How does a nanobody hold on to a surface where small nonpolar patches lie among charged side chains? The target is small ribosomal subunit protein bS20, from an unclassified Candidatus Omnitrophota bacterium. At this site, leucines and alanines on its helices share space with lysines, a glutamate and nearby loops, so a binder has to cover hydrocarbon while accommodating groups that prefer water.

Target sequence: MPNTRSAYRQLKKSRKRAQRNKAVRSELKTRIKKMKKLLAENKLQEAEEYFRIVEKRLMQAASKNIIHKNKASRHISRLHTLLNQARNPSTN

Starting nanobody: QVQLVESGGGLVQVGGSLRLSCVVSGSVSDILAMGWYRQAPGKRREMVADIGLGGRINYAGSVKGRFTISRDNAKKTSYLQMNNVKPEDTGVYYCRLFSDRFYWGQGTQVTVSS

Computed backbone of the complex, before any changes:
């Protein structure tokens, strides 16, 4: 037999988790944008180091079901391809 | 869809000047950077000049003070002004565009003669 106080606490936890997850998704978007900015500025050493951070954060978010694992894999693959193309300008 | 066409290459005497142009055609999203690269026979393609987000410009040390990169947003065109050219500037010059991905032009030959 659930009580209204228990239901209220579950609703409040759900709202807080949803807000945290939204903040994580916003952080990931910002980190992807910074990665692209480093590539645009030809800061390859910084971009290579920062890619490891972005990759880790995407994988962590996927493991917590904040984003779908296929979405995380696609972002990682796309950023890695861009990094390789920036490091090896004679490849297309 | 997106094409980069370089022009302005040719034969130039040591100490002379040459101006390269790169015209962007097609629909491209946000342009984050435009740049010029070059490749001499038997060597890797190397960065020459880059103009990026906010107008920040980078030059290879070997061309600093001699080459100037600029762009004309209305014409979707990037320019590389090459002054006081040297024999080591000989090579194929490629325009590069960065937006959603990297795009390359076909290249234009620059030959510096004594």

All structures here are models, so read every effect on binding as a prediction rather than a measurement. Numbering runs sequentially along each chain, not by an antibody scheme.

At the start, the binder's CDR3 loop lays Phe98 against target Lys36, Leu39, Ala40 and Leu82, and Phe102 against Leu82, Gln85 and Ala86. Ala33 of CDR1 meets target Ala40, while framework residues Tyr37, Arg45 and Trp104 gather around target Pro89. Each step edits the incumbent, the best design so far.

## Step 1: S29G and L53G

Neither binder Ser29, in CDR1, nor Leu53, in CDR2, keeps a steady contact with the target. What happens when S29G and L53G remove both side chains?

Result: The predicted effect is positive, and this design becomes the incumbent. The glycines make no steady contact either, and binder Arg44 loses its hydrogen bond to target Asn88. Contacts do not explain the gain, though added backbone freedom may help the loops settle.

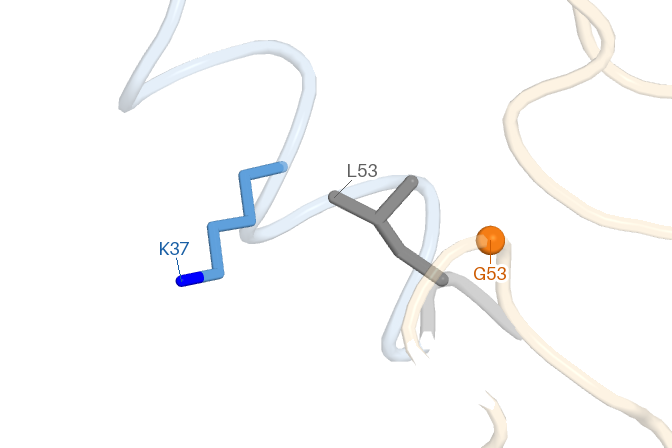
L53G is shown near target Lys37, with the old side chain in gray, the new residue in orange and the target in blue. Here and below, any dashes link polar atoms that lie close in one sampled model; some don't hold up in repeat predictions, and the text doesn't count them.

## Step 2: R96K and D100E

In CDR3, Arg96 only grazes target Ala86, and Asp100 grazes Leu82. R96K and D100E both preserve charge. Does the exact shape of these side chains matter?

Result: The predicted effect is strongly negative, so the incumbent stays. Lys96 brushes target Asn42, and Glu100 brushes Leu82. Binder Phe102 gains contact with Leu39 and a backbone hydrogen bond to Gln85, and Trp104 gains one to Asn92, but Tyr37 leaves Pro89. These shifts offer no clear explanation: added contacts need not mean a better design.

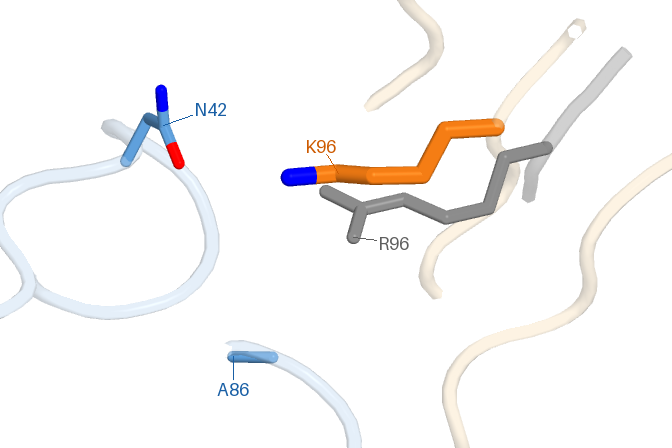
R96K is shown with target Asn42 and Ala86.

## Step 3: R96P and F98H

Binder Arg96 sits at the edge of target Ala86, while Phe98 covers Lys36, Leu39, Ala40 and Leu82. How will CDR3 take the proline of R96P and the smaller, more polar ring of F98H?

Result: Together they have a large negative predicted effect, and no reliable binding arrangement emerges. Proline may distort the base of the loop, or histidine may suit the nonpolar patch poorly. The incumbent stands.

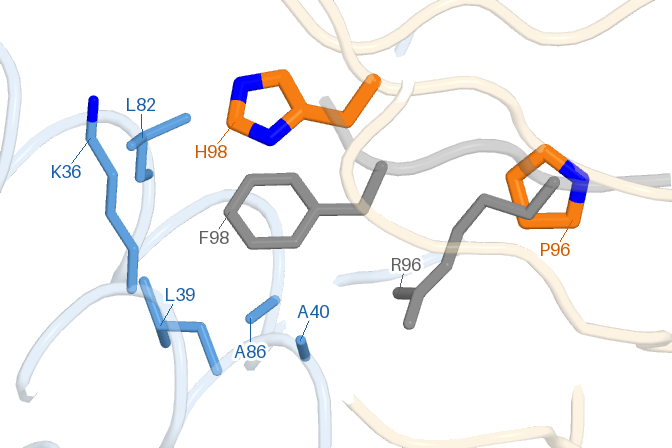
F98H and R96P are laid onto the earlier pose, with target Lys36, Leu39, Ala40, Leu82 and Ala86.

## Step 4: R56Y and F102Y

Arg56 of CDR2 lies against target Lys43, a like charge, and Phe102 of CDR3 rests on Leu82, Gln85 and Ala86. What do R56Y and F102Y do by placing tyrosine at both?

Result: The pair has a positive predicted effect and is carried forward. Tyr56 lies against target Glu41 and Lys43, and Tyr102 keeps the partners of the phenylalanine. Relief of charge repulsion is a plausible reason, but neither edit is tested alone.

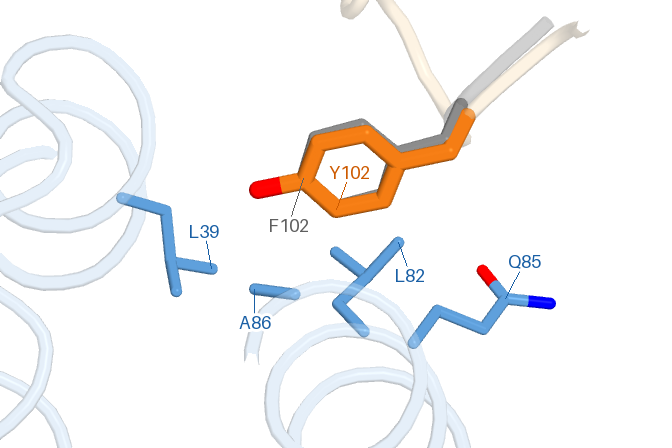
F102Y is shown with target Leu39, Leu82, Gln85 and Ala86.

## Step 5: G53H and F98E

Binder Gly53 now lightly touches target Ala40 and Glu41, and Phe98 sits on Leu39, Ala40 and Leu82. G53H adds a ring, and F98E adds a negative charge. How does a target rich in lysine and arginine respond?

Result: The predicted effect is sharply negative, and the incumbent remains. The nanobody adopts a different pose, with His53 against target Ala23 and Glu98 forming salt bridges to Arg31 and Lys34. The carboxylate probably favors basic partners over the nonpolar patch, without making up for the lost interface.

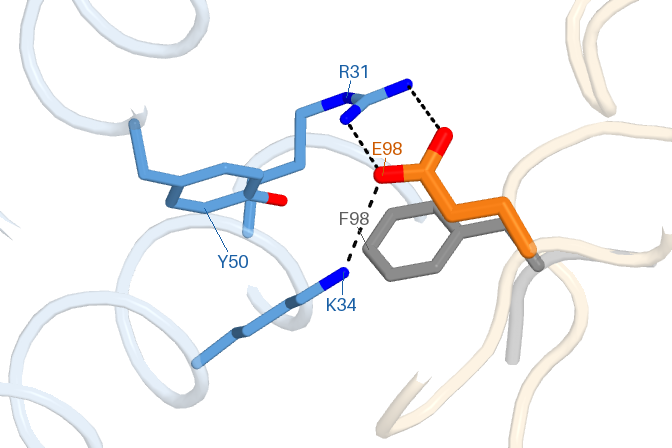
F98E is shown with the old binder laid onto the new pose, near target Arg31, Lys34 and Tyr50.

## Step 6: Y102S

The ring of binder Tyr102 spans target Leu82, Gln85 and Ala86. Y102S keeps a hydroxyl but drops the ring. Which part does this position use?

Result: This single edit is heavily negative in its predicted effect and is set aside. The model cannot place the binder with confidence, which suggests that the ring's broad surface matters more than having a hydroxyl.

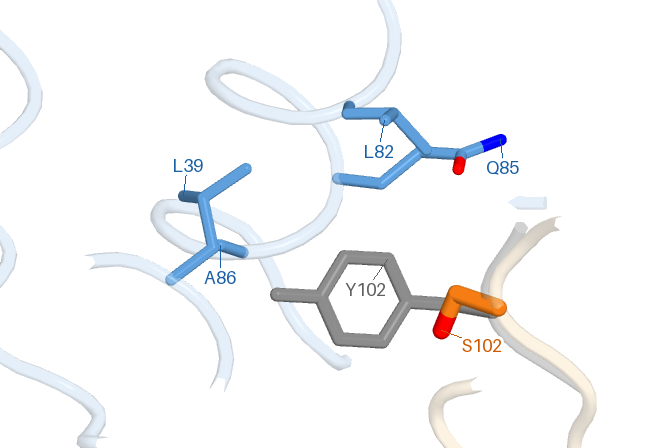
Y102S is laid onto the earlier pose, with target Leu39, Leu82, Gln85 and Ala86.

## Step 7: G53R and F98V

Binder Gly53 skims target Ala40 and Glu41, while Phe98 covers Leu39, Ala40 and Leu82. G53R brings a long positive side chain, and F98V a compact nonpolar one. How does that trade work out?

Result: The incumbent stays, because the predicted effect is strongly negative. No dependable pose is found. Valine may be too short to cover the patch, or arginine may crowd CDR2 against the target.

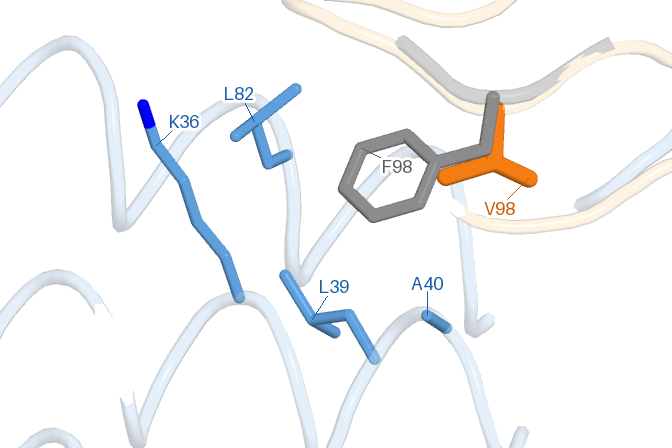
F98V is laid onto the earlier pose, with target Lys36, Leu39, Ala40 and Leu82.

## Step 8: Y102L

Y102L replaces the binder ring lying on target Leu82, Gln85 and Ala86 with a sizeable aliphatic side chain. Is hydrophobicity what counts here?

Result: Leucine has a large negative predicted effect, leaves the pose uncertain and is not kept. Hydrophobicity alone seems insufficient. A flat ring probably fits this helix face in a way that a branched chain cannot.

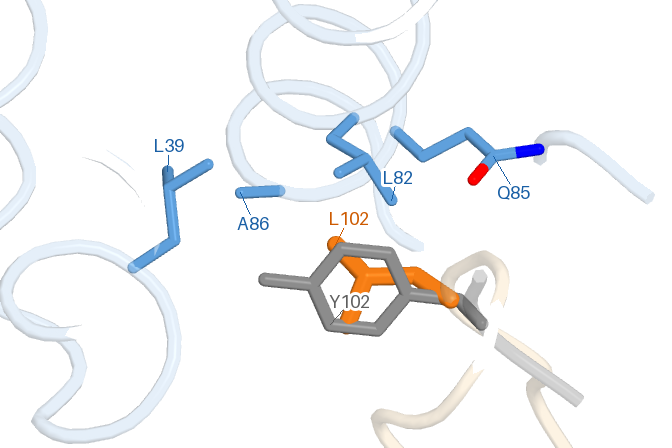
Y102L is shown with target Leu39, Leu82, Gln85 and Ala86.

## Step 9: A33Y and R101I

Ala33 of CDR1 sits against target Ala40, and Arg101 of CDR3 just reaches Leu82. What follows when A33Y and R101I offer more nonpolar surface?

Result: The predicted effect is negative by a wide margin, with no trustworthy pose, and the incumbent holds. A close alanine-to-alanine contact may leave no room for tyrosine, although losing the arginine could also be responsible.

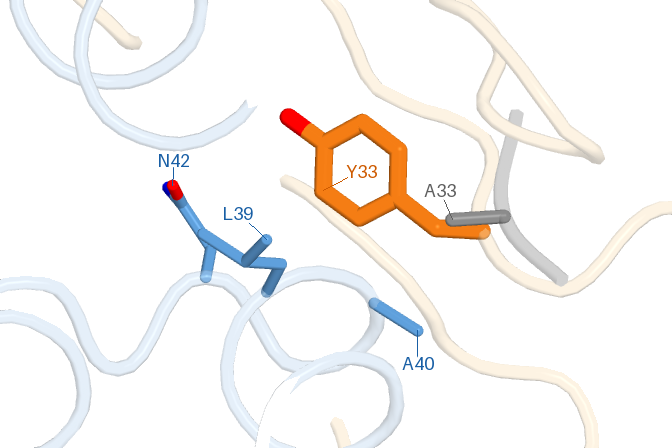
A33Y is shown with target Leu39, Ala40 and Asn42.

## Step 10: G52M and F98V

Gly52 of CDR2 makes only glancing contact with target Ala40, which binder Phe98 covers along with Leu39 and Leu82. G52M adds a flexible nonpolar chain, and F98V shortens another. Can bulk move between loops?

Result: For this pair the predicted effect is strongly negative, and neither edit is retained. The binder has no well-defined placement. Sharing F98V with step 7 makes valine a suspect, but methionine may also be too large.

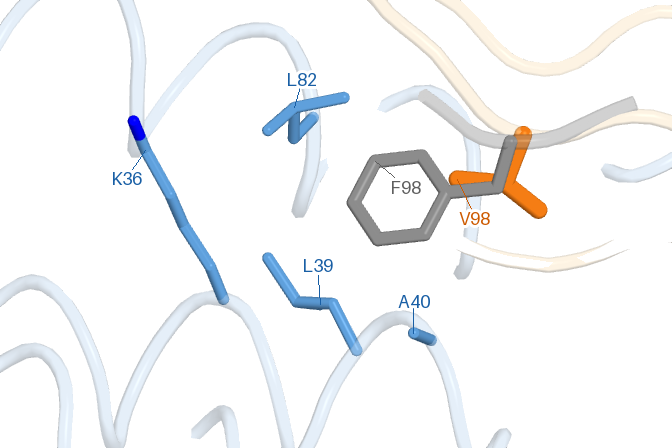
F98V is shown with target Lys36, Leu39, Ala40 and Leu82.

## Step 11: G52S

G52S acts alone on the binder glycine that grazes target Ala40. What does a short polar side chain do there?

Result: The predicted effect is strongly positive, giving a new incumbent. Ser52 sits snugly against target Ala40 and Glu41. It probably fills a small gap, and it may also steady CDR2, since serine allows fewer backbone shapes than glycine.

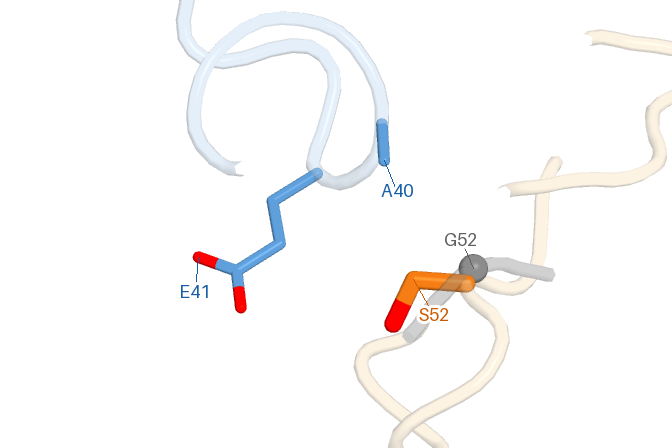
G52S is shown with target Ala40 and Glu41.

## Step 12: F98I and Y102R

Binder Phe98 contacts target Lys36, Leu39, Ala40 and Leu82, and Tyr102 contacts Leu82, Gln85 and Ala86. Can the branched hydrocarbon of F98I and the flat charged group of Y102R stand in for these rings?

Result: A large negative predicted effect leaves the incumbent in place. No convincing complex forms, probably because both rings around Leu82 are gone. Arginine also brings positive charge toward an already basic protein.

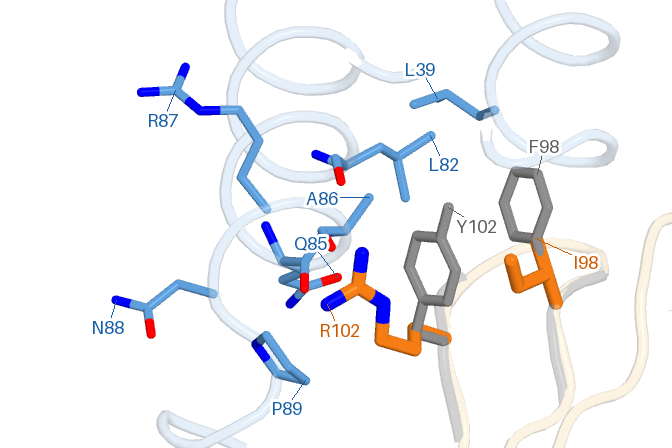
Y102R and F98I are laid onto the earlier pose, with target residues including Leu39, Leu82, Gln85 and Ala86.

## Step 13: N58D and R96G

Asn58 of CDR2 hydrogen-bonds to the backbone of target Glu41, and binder Arg96 brushes Asn42 and Ala86. What comes of turning the amide into an acid with N58D and removing the arginine side chain with R96G?

Result: The predicted effect is steeply negative, the pose is unresolved, and both edits are dropped. Aspartate cannot donate a side-chain hydrogen bond and may be repelled by Glu41. Alternatively, Arg96 may support CDR3 more than its light contacts suggest.

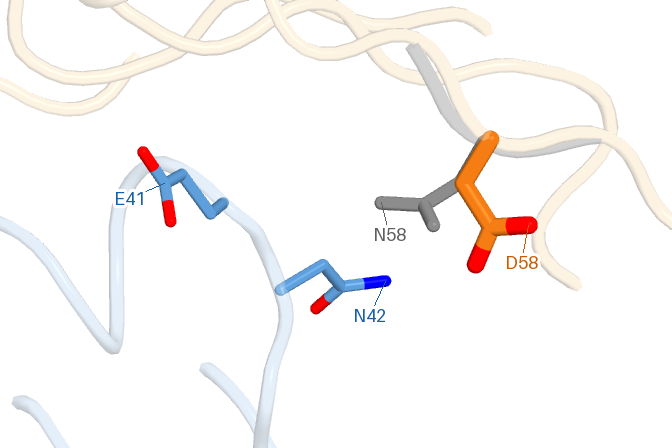
N58D is laid onto the earlier pose, with target Glu41 and Asn42.

## Step 14: Y102T

Y102T offers a methyl and a hydroxyl where binder Tyr102 meets target Leu82, Gln85 and Ala86. Does that mixed character suit the spot?

Result: Threonine's predicted effect is strongly negative, so tyrosine stays. The model finds no secure placement. Like serine, threonine probably lacks the reach and flat surface of a ring.

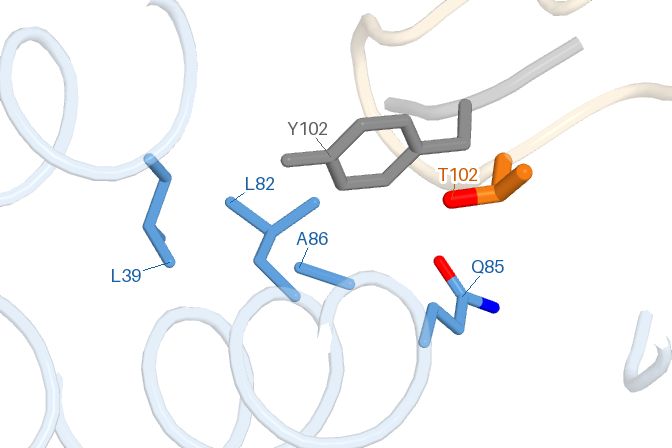
Y102T is shown with target Leu39, Leu82, Gln85 and Ala86.

## Step 15: N58S and F98N

Binder Asn58 bonds to the backbone of target Glu41, and Phe98 covers Lys36, Leu39, Ala40 and Leu82. How do the smaller polar residues of N58S and F98N fare?

Result: They have a large negative predicted effect, with no reliable pose, and the incumbent is unchanged. Serine may fall short of the backbone, and asparagine is likely a poor partner for leucines. Either could account for the loss.

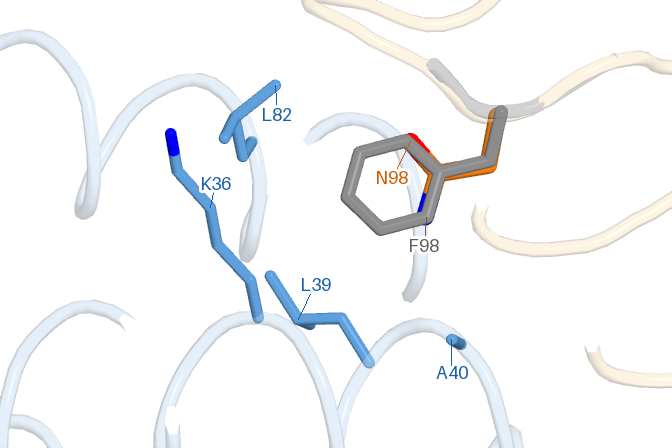
F98N is laid onto the earlier pose, with target Lys36, Leu39, Ala40 and Leu82.

## Step 16: Y102D

The target carries a net positive charge. What if Y102D puts an acid where binder Tyr102 lies on target Leu82, Gln85 and Ala86?

Result: In prediction, the effect is strongly negative, and the edit is discarded. The binder's position becomes uncertain. These particular neighbors are uncharged, so aspartate likely gives up the ring's packing with no salt bridge in return.

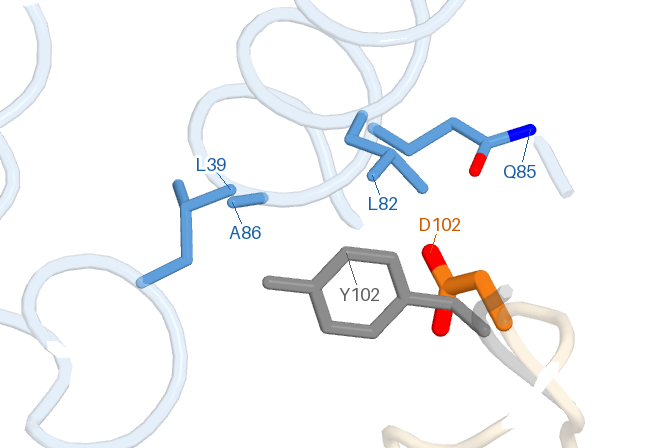
Y102D is laid onto the earlier pose, with target Leu39, Leu82, Gln85 and Ala86.

## Step 17: L32V and Y56W

Leu32 of CDR1 lightly touches target Lys36 and Ala40, and Tyr56 of CDR2 rests on Glu41 and Lys43. What happens when L32V shrinks one and Y56W enlarges the other?

Result: The pair's predicted effect is heavily negative, no credible pose appears, and the incumbent stays. Tryptophan may be too bulky, or valine may alter the shape of CDR1.

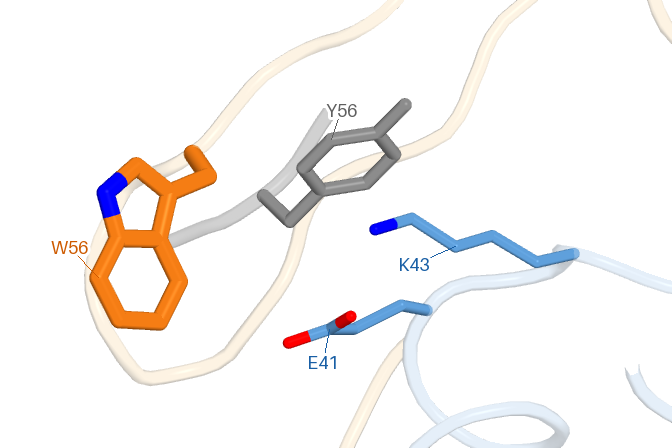
Y56W is shown with target Glu41 and Lys43.

## What does this target want?

The best design is the incumbent from step 11. It carries S29G, G52S, L53G, R56Y and F102Y, has a confidently modelled interface, and is predicted to be far better than the start.

Final nanobody: QVQLVESGGGLVQVGGSLRLSCVVSGSVGDILAMGWYRQAPGKRREMVADISGGGYINYAGSVKGRFTISRDNAKKTSYLQMNNVKPEDTGVYYCRLFSDRYYWGQGTQVTVSS

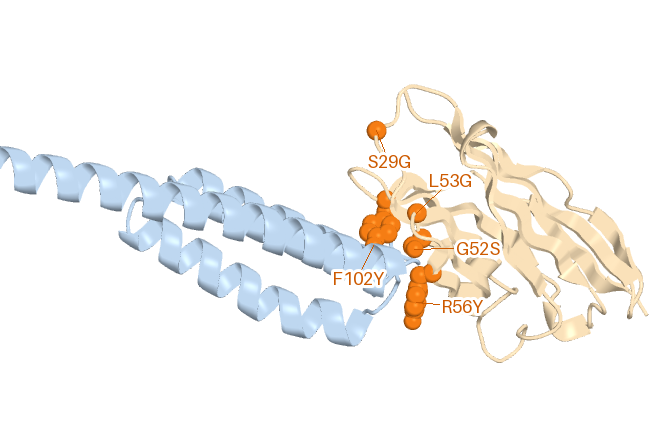
The final complex shows the target in pale blue and the binder in pale orange, with side chains that differ from the start as orange spheres.

The predictions favor two aromatic residues in CDR3, meeting at target Leu82. Binder position 102 takes tyrosine or phenylalanine against Leu82, Gln85 and Ala86, while serine, threonine, leucine and aspartate each fail there on their own. Phe98 covers target Lys36, Leu39, Ala40 and Leu82. Every design replacing it fares far worse, though always with a second edit present.

Beside target Ala40, the models favor small residues: Ser52, the only gain traced to a single edit, along with Ala33 and Gly53. Binder Tyr56 offers a neutral ring to Glu41 and Lys43, and Asn58 and Asp50 hydrogen-bond to the Glu41 backbone and Asn42, respectively. In the framework, Tyr37, Arg45 and Trp104 hold the target loop containing Pro89, Ser90 and Asn92.

The predictions argue against losing either CDR3 ring or placing charge on the nonpolar patch. More tentatively, since the evidence comes from paired edits, they discourage bulk near target Ala40, positive charge beside Lys43, and replacing binder Asn58 or Arg96.